# A nanobody against a PHD-type domain-containing protein

A tryptophan on a β-strand was the most distinctive residue of this site on a PHD-type domain-containing protein from Heterotrichida. Around it lay aliphatic side chains, further aromatic rings and several acidic residues. The binder was a 119-residue nanobody, numbered here sequentially along its chain. All structures and binding outcomes below came from computation, not experiment.

Target sequence: MTSKSACVAKKSSGTSIVEYKNLRLNDETFSVGDVVVIKEYNDDSCYGTLVRIWKDKEKADPLARVRWFYKPTDVFGVDYDFISQAELFDSDHEQDIWVVCLYSKAKVLPFEEYHALDEADDDIFFTRAKYFHKENIIRPGFEEWKRACVCNSIINPDSLYVSCDQCSELYHPECIGFVENENEPWLCSKCMKEC

Starting nanobody: QVQLQESGGGLVQAGGSLRLSCAASGSITRAYAIGWYRQAPGKLRELVAAIAGNGYTLYADSVKGRFTISRDNAKNTVYLQMNSLKAEDTAVYYCNAQKFGPRDSSEYWGQGTQVTVSS

Here is the predicted structure of the unmutated complex.
């Protein structure tokens, strides 16, 4: 270890396996459940959920089990306009890696929590579907993703929306010819007709 | 596919130095973590040193300060510089490469190179 590691051990019964809840590495503490960043060569990053920190006593090396997030570019051969730059897909793909590969931590939020943020840092991501890598599918599929506006397009959190002050439905300003009127609530056409 | 070939092993007197090389076919240094393991007769195989794709390194406590792992991406080669060698460093040394990431996960082993440290 390039630094001293401190772990809270939790033994597995009946085997040579030792389980840990935490790992301290390079002035960072990693815990099971964290989203971790793994830097590839050339500063590309991979992201995953740290699901297990463990060691086989018959081997000298501790391992981290990571459940990968997939980037949209790893799942699709094309760019979709509704896919956010902060989008990641959870997955069913786990891998054991050396703990030295753990670089730092990131945040991956559920879609609804991410969309509710006022501003998001570059290291905050979200997920709204899980990728099943052997079947090459996502669930839920695009047909079940939340949609908005009169255009009925899938919500892209990177897009600008205006919210109706009565029903809270979202609309693209360009789709409805929105003109801001200071000091007045904005109502969508449906809510205007009900008044 | 990746193939790993170790070289640089041999007989050396205690206090001496050796440099092991692990040459790889393909672009192993771009997306892989590379480690050196050793196994002495009657002992478990142990990780000696590892270098991640980000350049971070890890060393076993028994070799800290004496061994240095490095890589030369242009030559597609990883090195283990072993200084101040001790009799207990005698073992077969294996190179191991682990490709990680959501798209592909693979592990590759070299065939090993013998290091013998005489007193």
């Amino acid at each position: 270890m390039t630094s001293k590691s401190a772990c809270v051990a939790k033994k597995s019964s009946g085997t040579s396996i030792v389980e840990y809840k935490n790992l301290r590495l390079n002035d960072e503490t990693f815990s099971v459940g964290d989203v971790v960043v793994i830097k590839e060569y050339n500063d590309d990053s991979c992201y995953g959920t740290l699901v297990r920190i463990w060691k086989d006593k018959e081997k000298a090396d501790p391992l981290a089990r990571v459940r990968w997030f997939y980037k949209p570019t790893d799942v699709f051969g094309v760019d979709y306009d509704f896919i956010s730059q902060a989008e990641l897909f959870d997955s069913d793909h786990e891998q054991d890696i050396w703990v030295v590969c753990l670089y730092s931590k990131a945040k991956v939020l559920p879609f609804e929590e991410y969309h509710a943020l006022d501003e998001a840092d570059d290291d905050i991501f979200f997920t709204r579907a899980k990728y099943f890598h052997k079947e090459n599918i996502i669930r839920p599929g695009f047909e079940e993703w939340k949609r908005a506006c009169v255009c009925n397009s899938i919500i892209n959190p990177d897009s600008l929306y205006v919210s109706c002050d009565q029903c809270s439905e979202l609309y693209h300003p360009e789709c409805i010819g929105f003109v801001e009127n200071e000091n007045e609530p904005w109502l969508c056409s449906k809510c205007m007709k009900e008044c | 596919q990746v193939q790993l070939q170790e070289s640089g092993g041999g007989l050396v007197q205690a206090g001496g130095s050796l440099r092991l090389s692990c040459a790889a076919s393909g672009s192993i240094t771009r997306a892989y973590a590379i480690g050196w393991y050793r196994q002495a007769p009657g002992k478990l195989r142990e990780l000696v040193a590892a270098i991640a794709g980000n350049g971070y390194t890890l060393y076993a406590d028994s070799v800290k300060g004496r061994f240095t792992i490095s890589r030369d991406n242009a030559k597609n080669t990883v090195y283990l510089q072993m200084n101040s060698l001790k009799a207990e460093d005698t073992a077969v040394y294996y190179c191991n490469a682990q490709k990680f990431g959501p798209r592909d996960s693979s592990e590759y082993w070299g065939q090993g190179t013998q290091v013998t440290v005489s007193s």

In the starting model, the nanobody's Ala33, Tyr37, Ala50 and Asn96 gathered around that tryptophan, the target's Trp98. CDR2 lay along the target's Val100 and Tyr103, while CDR3 reached its Trp68 and Tyr70. Each trial mutated the template, meaning the best design up to that point.

## Trial 1: I34V/Y56R

Ile34 in CDR1 only grazed the target's Trp98, and Tyr56 in CDR2 rested against its Tyr103. In silico, the I34V/Y56R variant's affinity improved over the starting design, and it became the template. Val34 stayed marginal, while Arg56 hydrogen-bonded to the backbone of the target's Leu102. A long hydrogen-bond donor may suit this stretch of backbone, although neither mutation was tested alone.

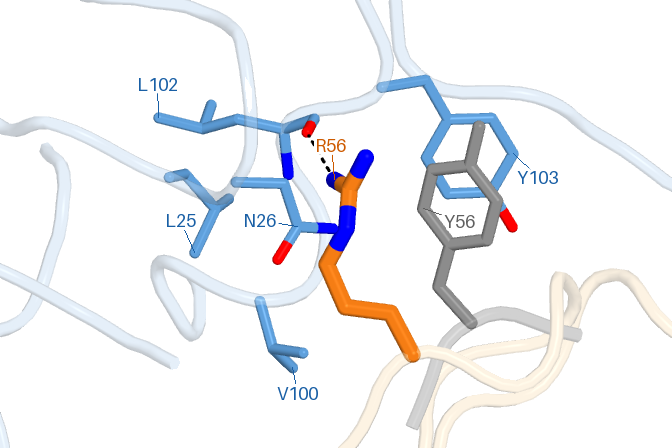
Y56R beside the target's Leu102 and Tyr103, with the old side chain gray, the new one orange and target residues blue. Each close-up shows one of several predicted models, with close polar atoms joined by dashes; the description keeps to bonds found in a majority of the models.

## Trial 2: R103K

Arg103 in CDR3 touched the target's Tyr70 and Asp74 and hydrogen-bonded to its Tyr131 and the Asp74 backbone. Grafting R103K onto the template left its predicted grip about the same, so arginine stayed. Lysine lost the hydrogen bonds and the Tyr70 contact but formed a salt bridge with Asp74. Keeping a positive charge near that acid probably offset the losses.

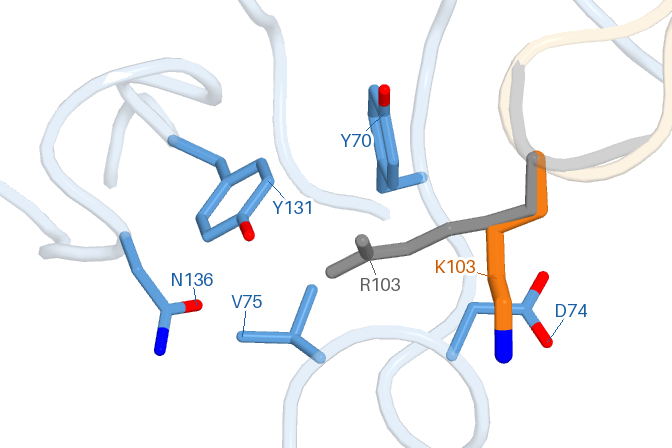
R103K with the target's Tyr70, Asp74 and Tyr131.

## Trial 3: F100Y

Phe100 in CDR3 sat among the target's Trp68, Ile97 and Cys101. Introduced into this binder, F100Y was a predicted improvement for binding and was carried forward. Tyrosine kept those neighbors, reached the target's Gln95 and hydrogen-bonded to its Trp98 backbone. Since the residues differ only by a hydroxyl, this largely hydrophobic spot probably welcomed some polarity where the strand's backbone was accessible.

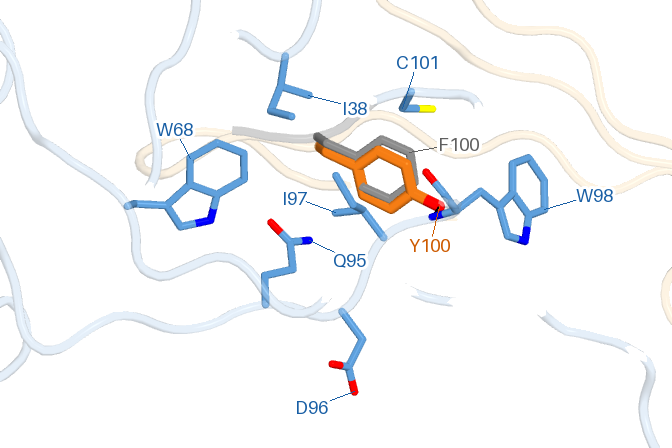
F100Y among the target's Trp68, Gln95, Ile97, Trp98 and Cys101.

## Trial 4: G53V/N54S/G101S

In CDR2, Gly53 had no consistent partner and Asn54 lay against the target's Tyr103. In CDR3, Gly101 made a backbone hydrogen bond to the target's Gln95. In terms of computed binding, G53V/N54S/G101S was an improvement and became the template.

Val53 now leaned on the target's Lys39 and Glu40, and Ser54 on its Lys39 and Tyr103. Ser101 lost the hydrogen bond and made only glancing contacts. The nanobody's Arg56 traded the target's Val100 and Leu102 for Asn26 and Tyr103. Broader coverage by CDR2 was a plausible cause of the gain, but no single mutation could be credited.

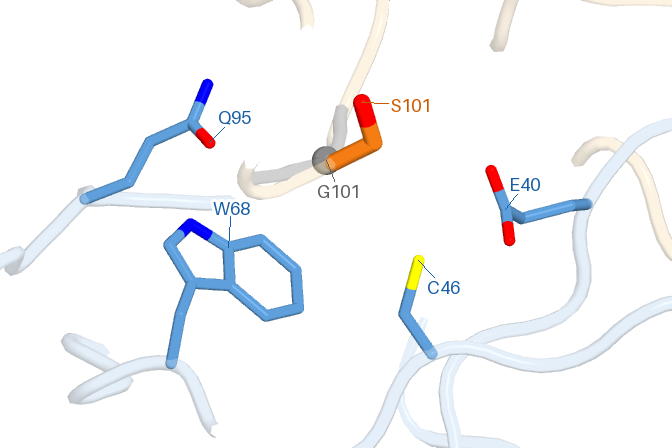
G101S near the target's Glu40, Cys46, Trp68 and Gln95.

## Trial 5: Y100L/P102H

Tyr100 lay among the target's Trp68, Ile97, Trp98 and Cys101. Its CDR3 neighbor Pro102 nestled against the target's Cys46, Trp68 and Tyr70, with a backbone hydrogen bond to Tyr70. When Y100L/P102H was applied, modelled binding weakened, and the pair was dropped.

Leu100 picked up the target's Ile38 but lost Trp68 and Trp98, including the hydrogen bond. His102 gained a hydrogen bond to the target's Asp74 but left Cys46. Either the loss of polarity at position 100 or the loss of proline's compact ring could have been responsible.

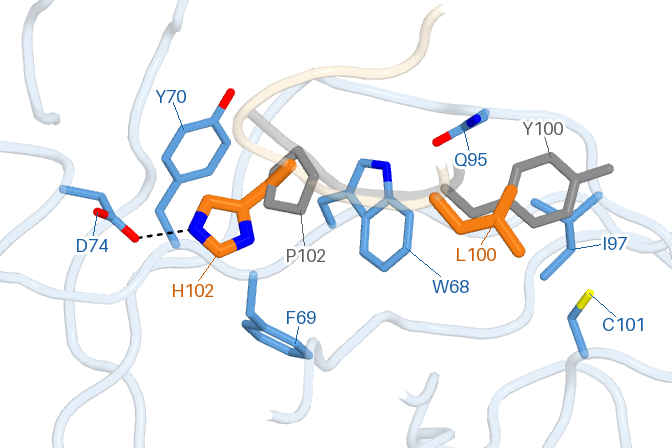
Y100L/P102H with the target's Trp68, Tyr70, Asp74, Ile97 and Cys101.

## Trial 6: P102I

This trial changed only Pro102, the residue beside the target's Cys46, Trp68 and Tyr70. The computed verdict on P102I was destabilizing for binding, and proline was retained. Isoleucine still touched both aromatic rings but lost Cys46 and the backbone hydrogen bond to Tyr70. Framework contacts with the target's Lys59 and Asp61 also lapsed. Hydrophobicity alone seemed insufficient: proline restricts the backbone and probably held the loop in a shape that fitted the rings.

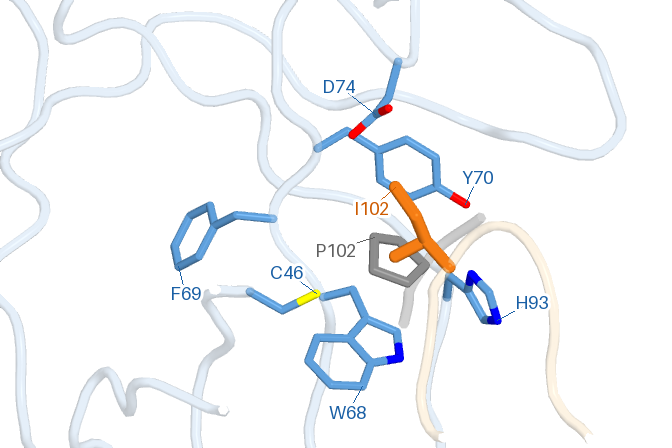
P102I beside the target's Cys46, Trp68 and Tyr70.

## Trial 7: A31T/V34M/L58E

In CDR1, Ala31 touched the target's Tyr41 and Val34 skirted its Trp98, while Leu58 in CDR2 covered its Val100. The A31T/V34M/L58E variant's predicted affinity was on par with the template, which was kept. Thr31 and Met34 reproduced the old contacts, and Glu58 added the target's Leu25 to Val100. Glutamate's methylene groups may have stood in for leucine at this edge of the site.

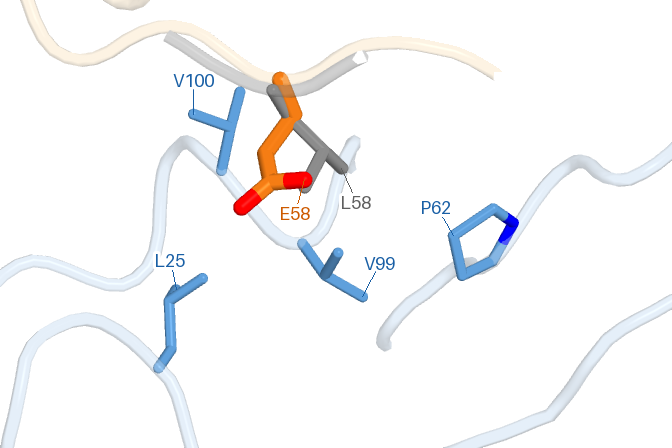
L58E with the target's Leu25 and Val100.

## Trial 8: T57S

Thr57 in CDR2 only brushed the target's Val100. Grafting T57S onto the template left its modelled grip essentially unchanged, and it was not adopted. Serine was equally peripheral, so the missing methyl group had probably contributed little. The nanobody's Leu47 lost a backbone hydrogen bond to the target's Asp61 without evident cost.

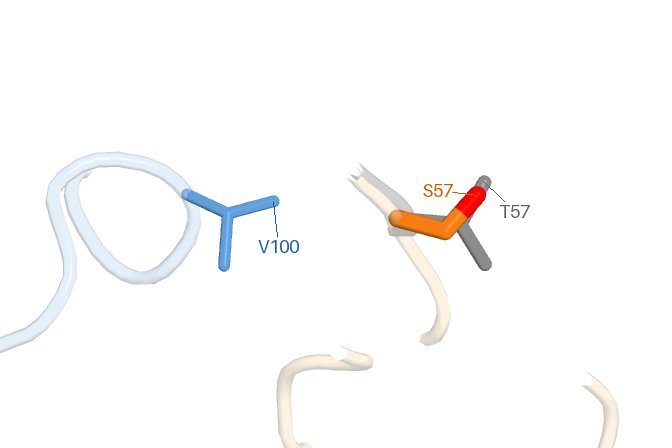
T57S near the target's Val100.

## Trial 9: V34A/Y100H

Val34 sat at the fringe of the target's Trp98, whereas Tyr100 touched that residue, hydrogen-bonded to its backbone and met Trp68, Ile97 and Cys101. V34A/Y100H was a neutral change for predicted binding, and the template stood. Ala34 remained marginal. His100 lost both interactions with Trp98 but kept the other neighbors, and Pro102 gained a backbone hydrogen bond to the target's His93. A smaller polar ring apparently sufficed, suggesting that tyrosine's particular hydrogen bond was dispensable.

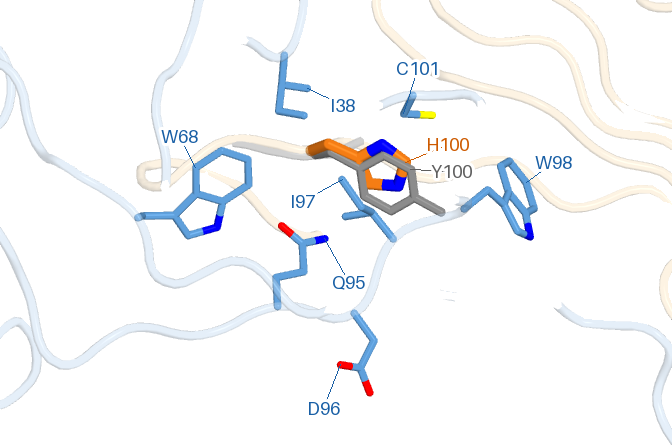
Y100H among the target's Trp68, Ile97, Trp98 and Cys101.

## Trial 10: G35L

Gly35, at the end of CDR1, made minimal contact with the target's Trp98. In terms of predicted binding, G35L was a large step backward and was discarded. Leucine did press against Trp98, but the nanobody's Ala33 lost contact with it and Tyr37 lost its hydrogen bond to it. New hydrogen bonds from Arg56 and Tyr100 did not compensate. Glycine had probably left room for the indole ring, so that filling the space disturbed the tryptophan's seat.

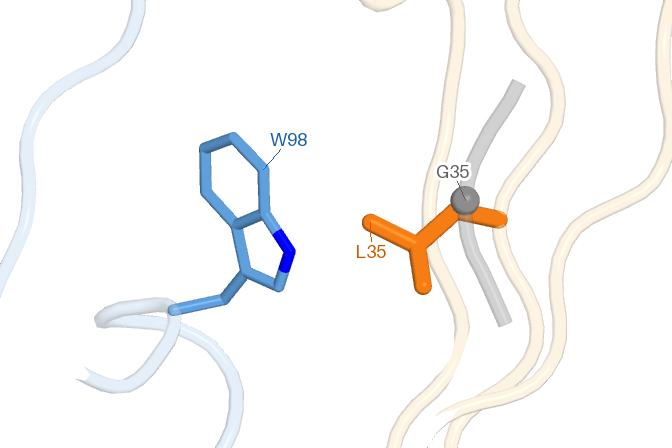
G35L beside the target's Trp98.

## Trial 11: T57F

The mutated residue was again Thr57, on the outskirts of the target's Val100. With T57F applied, modelled binding persisted at about the same strength, and threonine stayed. Even a phenyl ring hardly reached Val100. Together with the serine result, this suggested a side chain directed away from the interface.

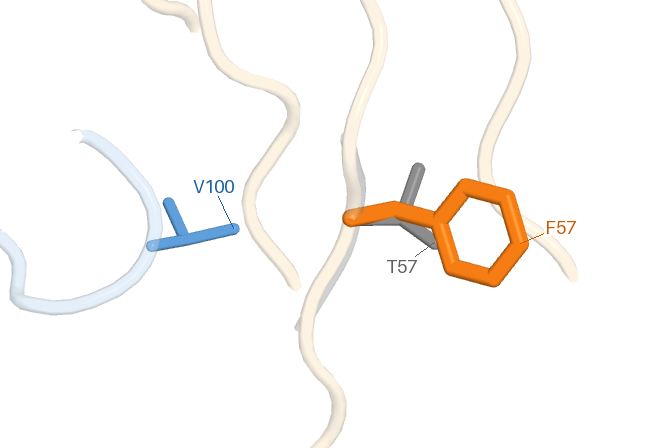
T57F near the target's Val100.

## Trial 12: R56Q/Q98L/P102L

Arg56 lay against the target's Asn26 and Tyr103 and hydrogen-bonded to the Tyr103 backbone. In CDR3, Gln98 touched the target's Trp98, and Pro102 its Cys46, Trp68 and Tyr70. R56Q/Q98L/P102L was computed to be strongly destabilizing for binding and was rejected.

Gln56 hydrogen-bonded to the target's Asn26 and the backbone of its Val100 and Leu102, and Leu98 still touched Trp98. Leu102 of the nanobody gained the target's Asp74 and His93 but, like the earlier proline replacements, lost Cys46. The nanobody's Tyr100 stopped resting on Trp98, and its Arg103 lost a salt bridge to the target's Glu40. A reshaped CDR3 would fit these observations, though the blame could not be divided among the mutations.

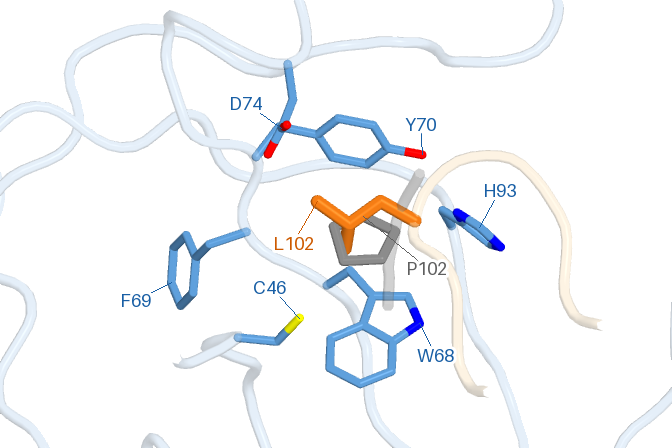
P102L with the target's Cys46, Trp68, Tyr70, Asp74 and His93.

## Trial 13: S101R

Ser101 made only light contact with the target's Glu40, Cys46, Trp68 and Gln95. In silico, the S101R variant's affinity matched that of the template, which remained in place. Arg101 formed a salt bridge with Glu40 while the nanobody's Arg103 lost its own. One arginine had apparently just taken over the other's partner.

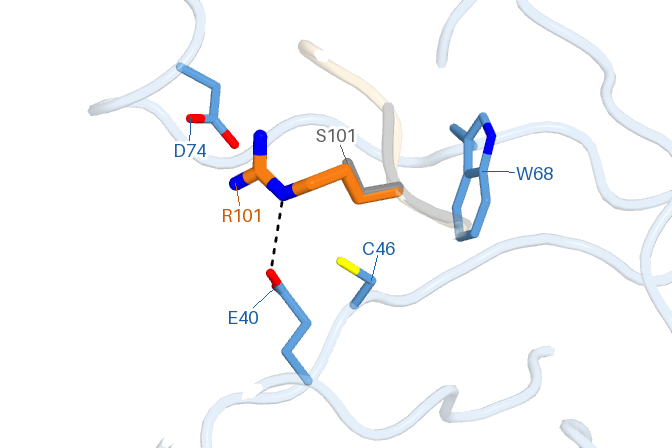
S101R with the target's Glu40, Cys46 and Trp68.

## Trial 14: Y100D

Tyr100 spanned the target's Trp68, Ile97, Trp98 and Cys101 and bonded to the Trp98 backbone. Grafting Y100D onto the template left its predicted grip about unchanged, and tyrosine was kept. Aspartate retained only Trp68 and Ile97. The contacts did not explain this tolerance, although it agreed with the acceptance of polar residues here.

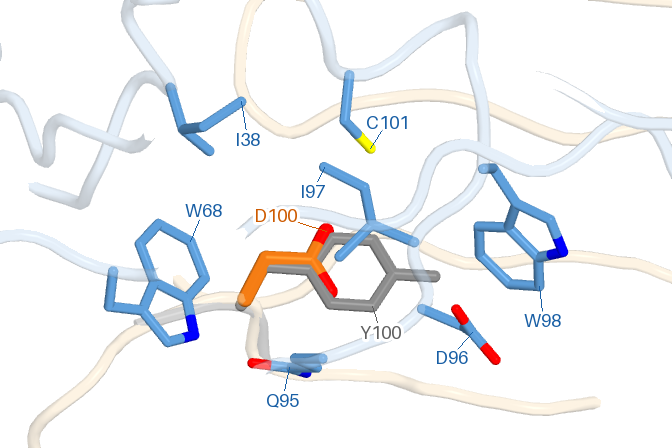
Y100D among the target's Trp68, Ile97, Trp98 and Cys101.

## Trial 15: S105D

Ser105 in CDR3 lay just within reach of the target's Gln95. Introduced into this binder, S105D was a neutral change for computed binding and was not kept. Aspartate merely skimmed the target's His93 and Gln95, so its charge probably faced mostly solvent.

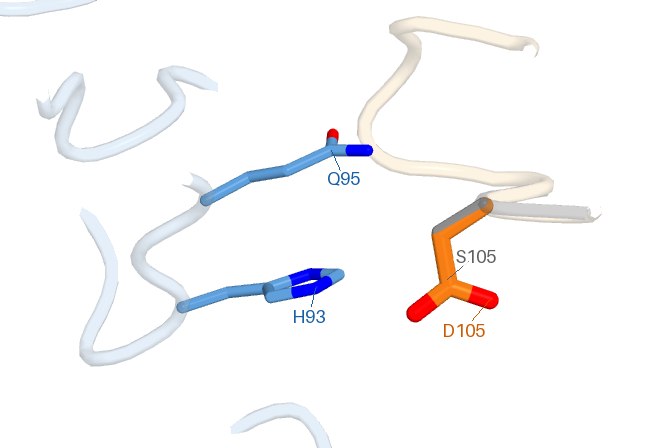
S105D near the target's His93 and Gln95.

## What the target favored

The best design was the template from trial 4, carrying I34V/G53V/N54S/Y56R/F100Y/G101S. It was predicted to bind far better than the starting nanobody, with a confidently modelled interface.

Final nanobody: QVQLQESGGGLVQAGGSLRLSCAASGSITRAYAVGWYRQAPGKLRELVAAIAVSGRTLYADSVKGRFTISRDNAKNTVYLQMNSLKAEDTAVYYCNAQKYSPRDSSEYWGQGTQVTVSS

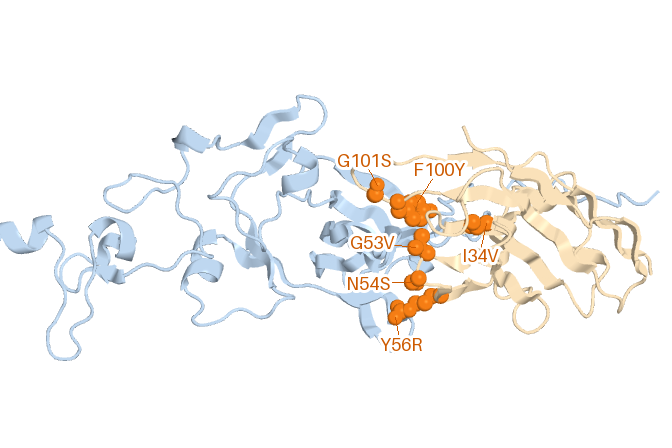
The final complex, with the target pale blue, the binder pale orange and side chains that differ from the start as orange spheres.

The predictions favored an open seat for the target's Trp98, with the nanobody's Gly35 leaving room, small Ala33 and Ala50 alongside, and Tyr37 supplying a hydrogen bond. In CDR3 they favored proline at 102, against the target's Cys46, Trp68 and Tyr70. Position 100 preferred tyrosine to phenylalanine, with histidine and aspartate also tolerated. At 103, either arginine or lysine served near the target's Asp74.

In CDR2, the favored designs carried Val53, Ser54 and Arg56 along the target's Lys39, Glu40, Tyr103 and Asn26, though these arrived only in combination with other mutations. Nanobody positions 31, 34, 57, 58, 101 and 105 accepted substitutions without a predicted gain over the best design. The models argued chiefly against adding bulk at position 35 and against replacing Pro102, even when the newcomer made fresh contacts.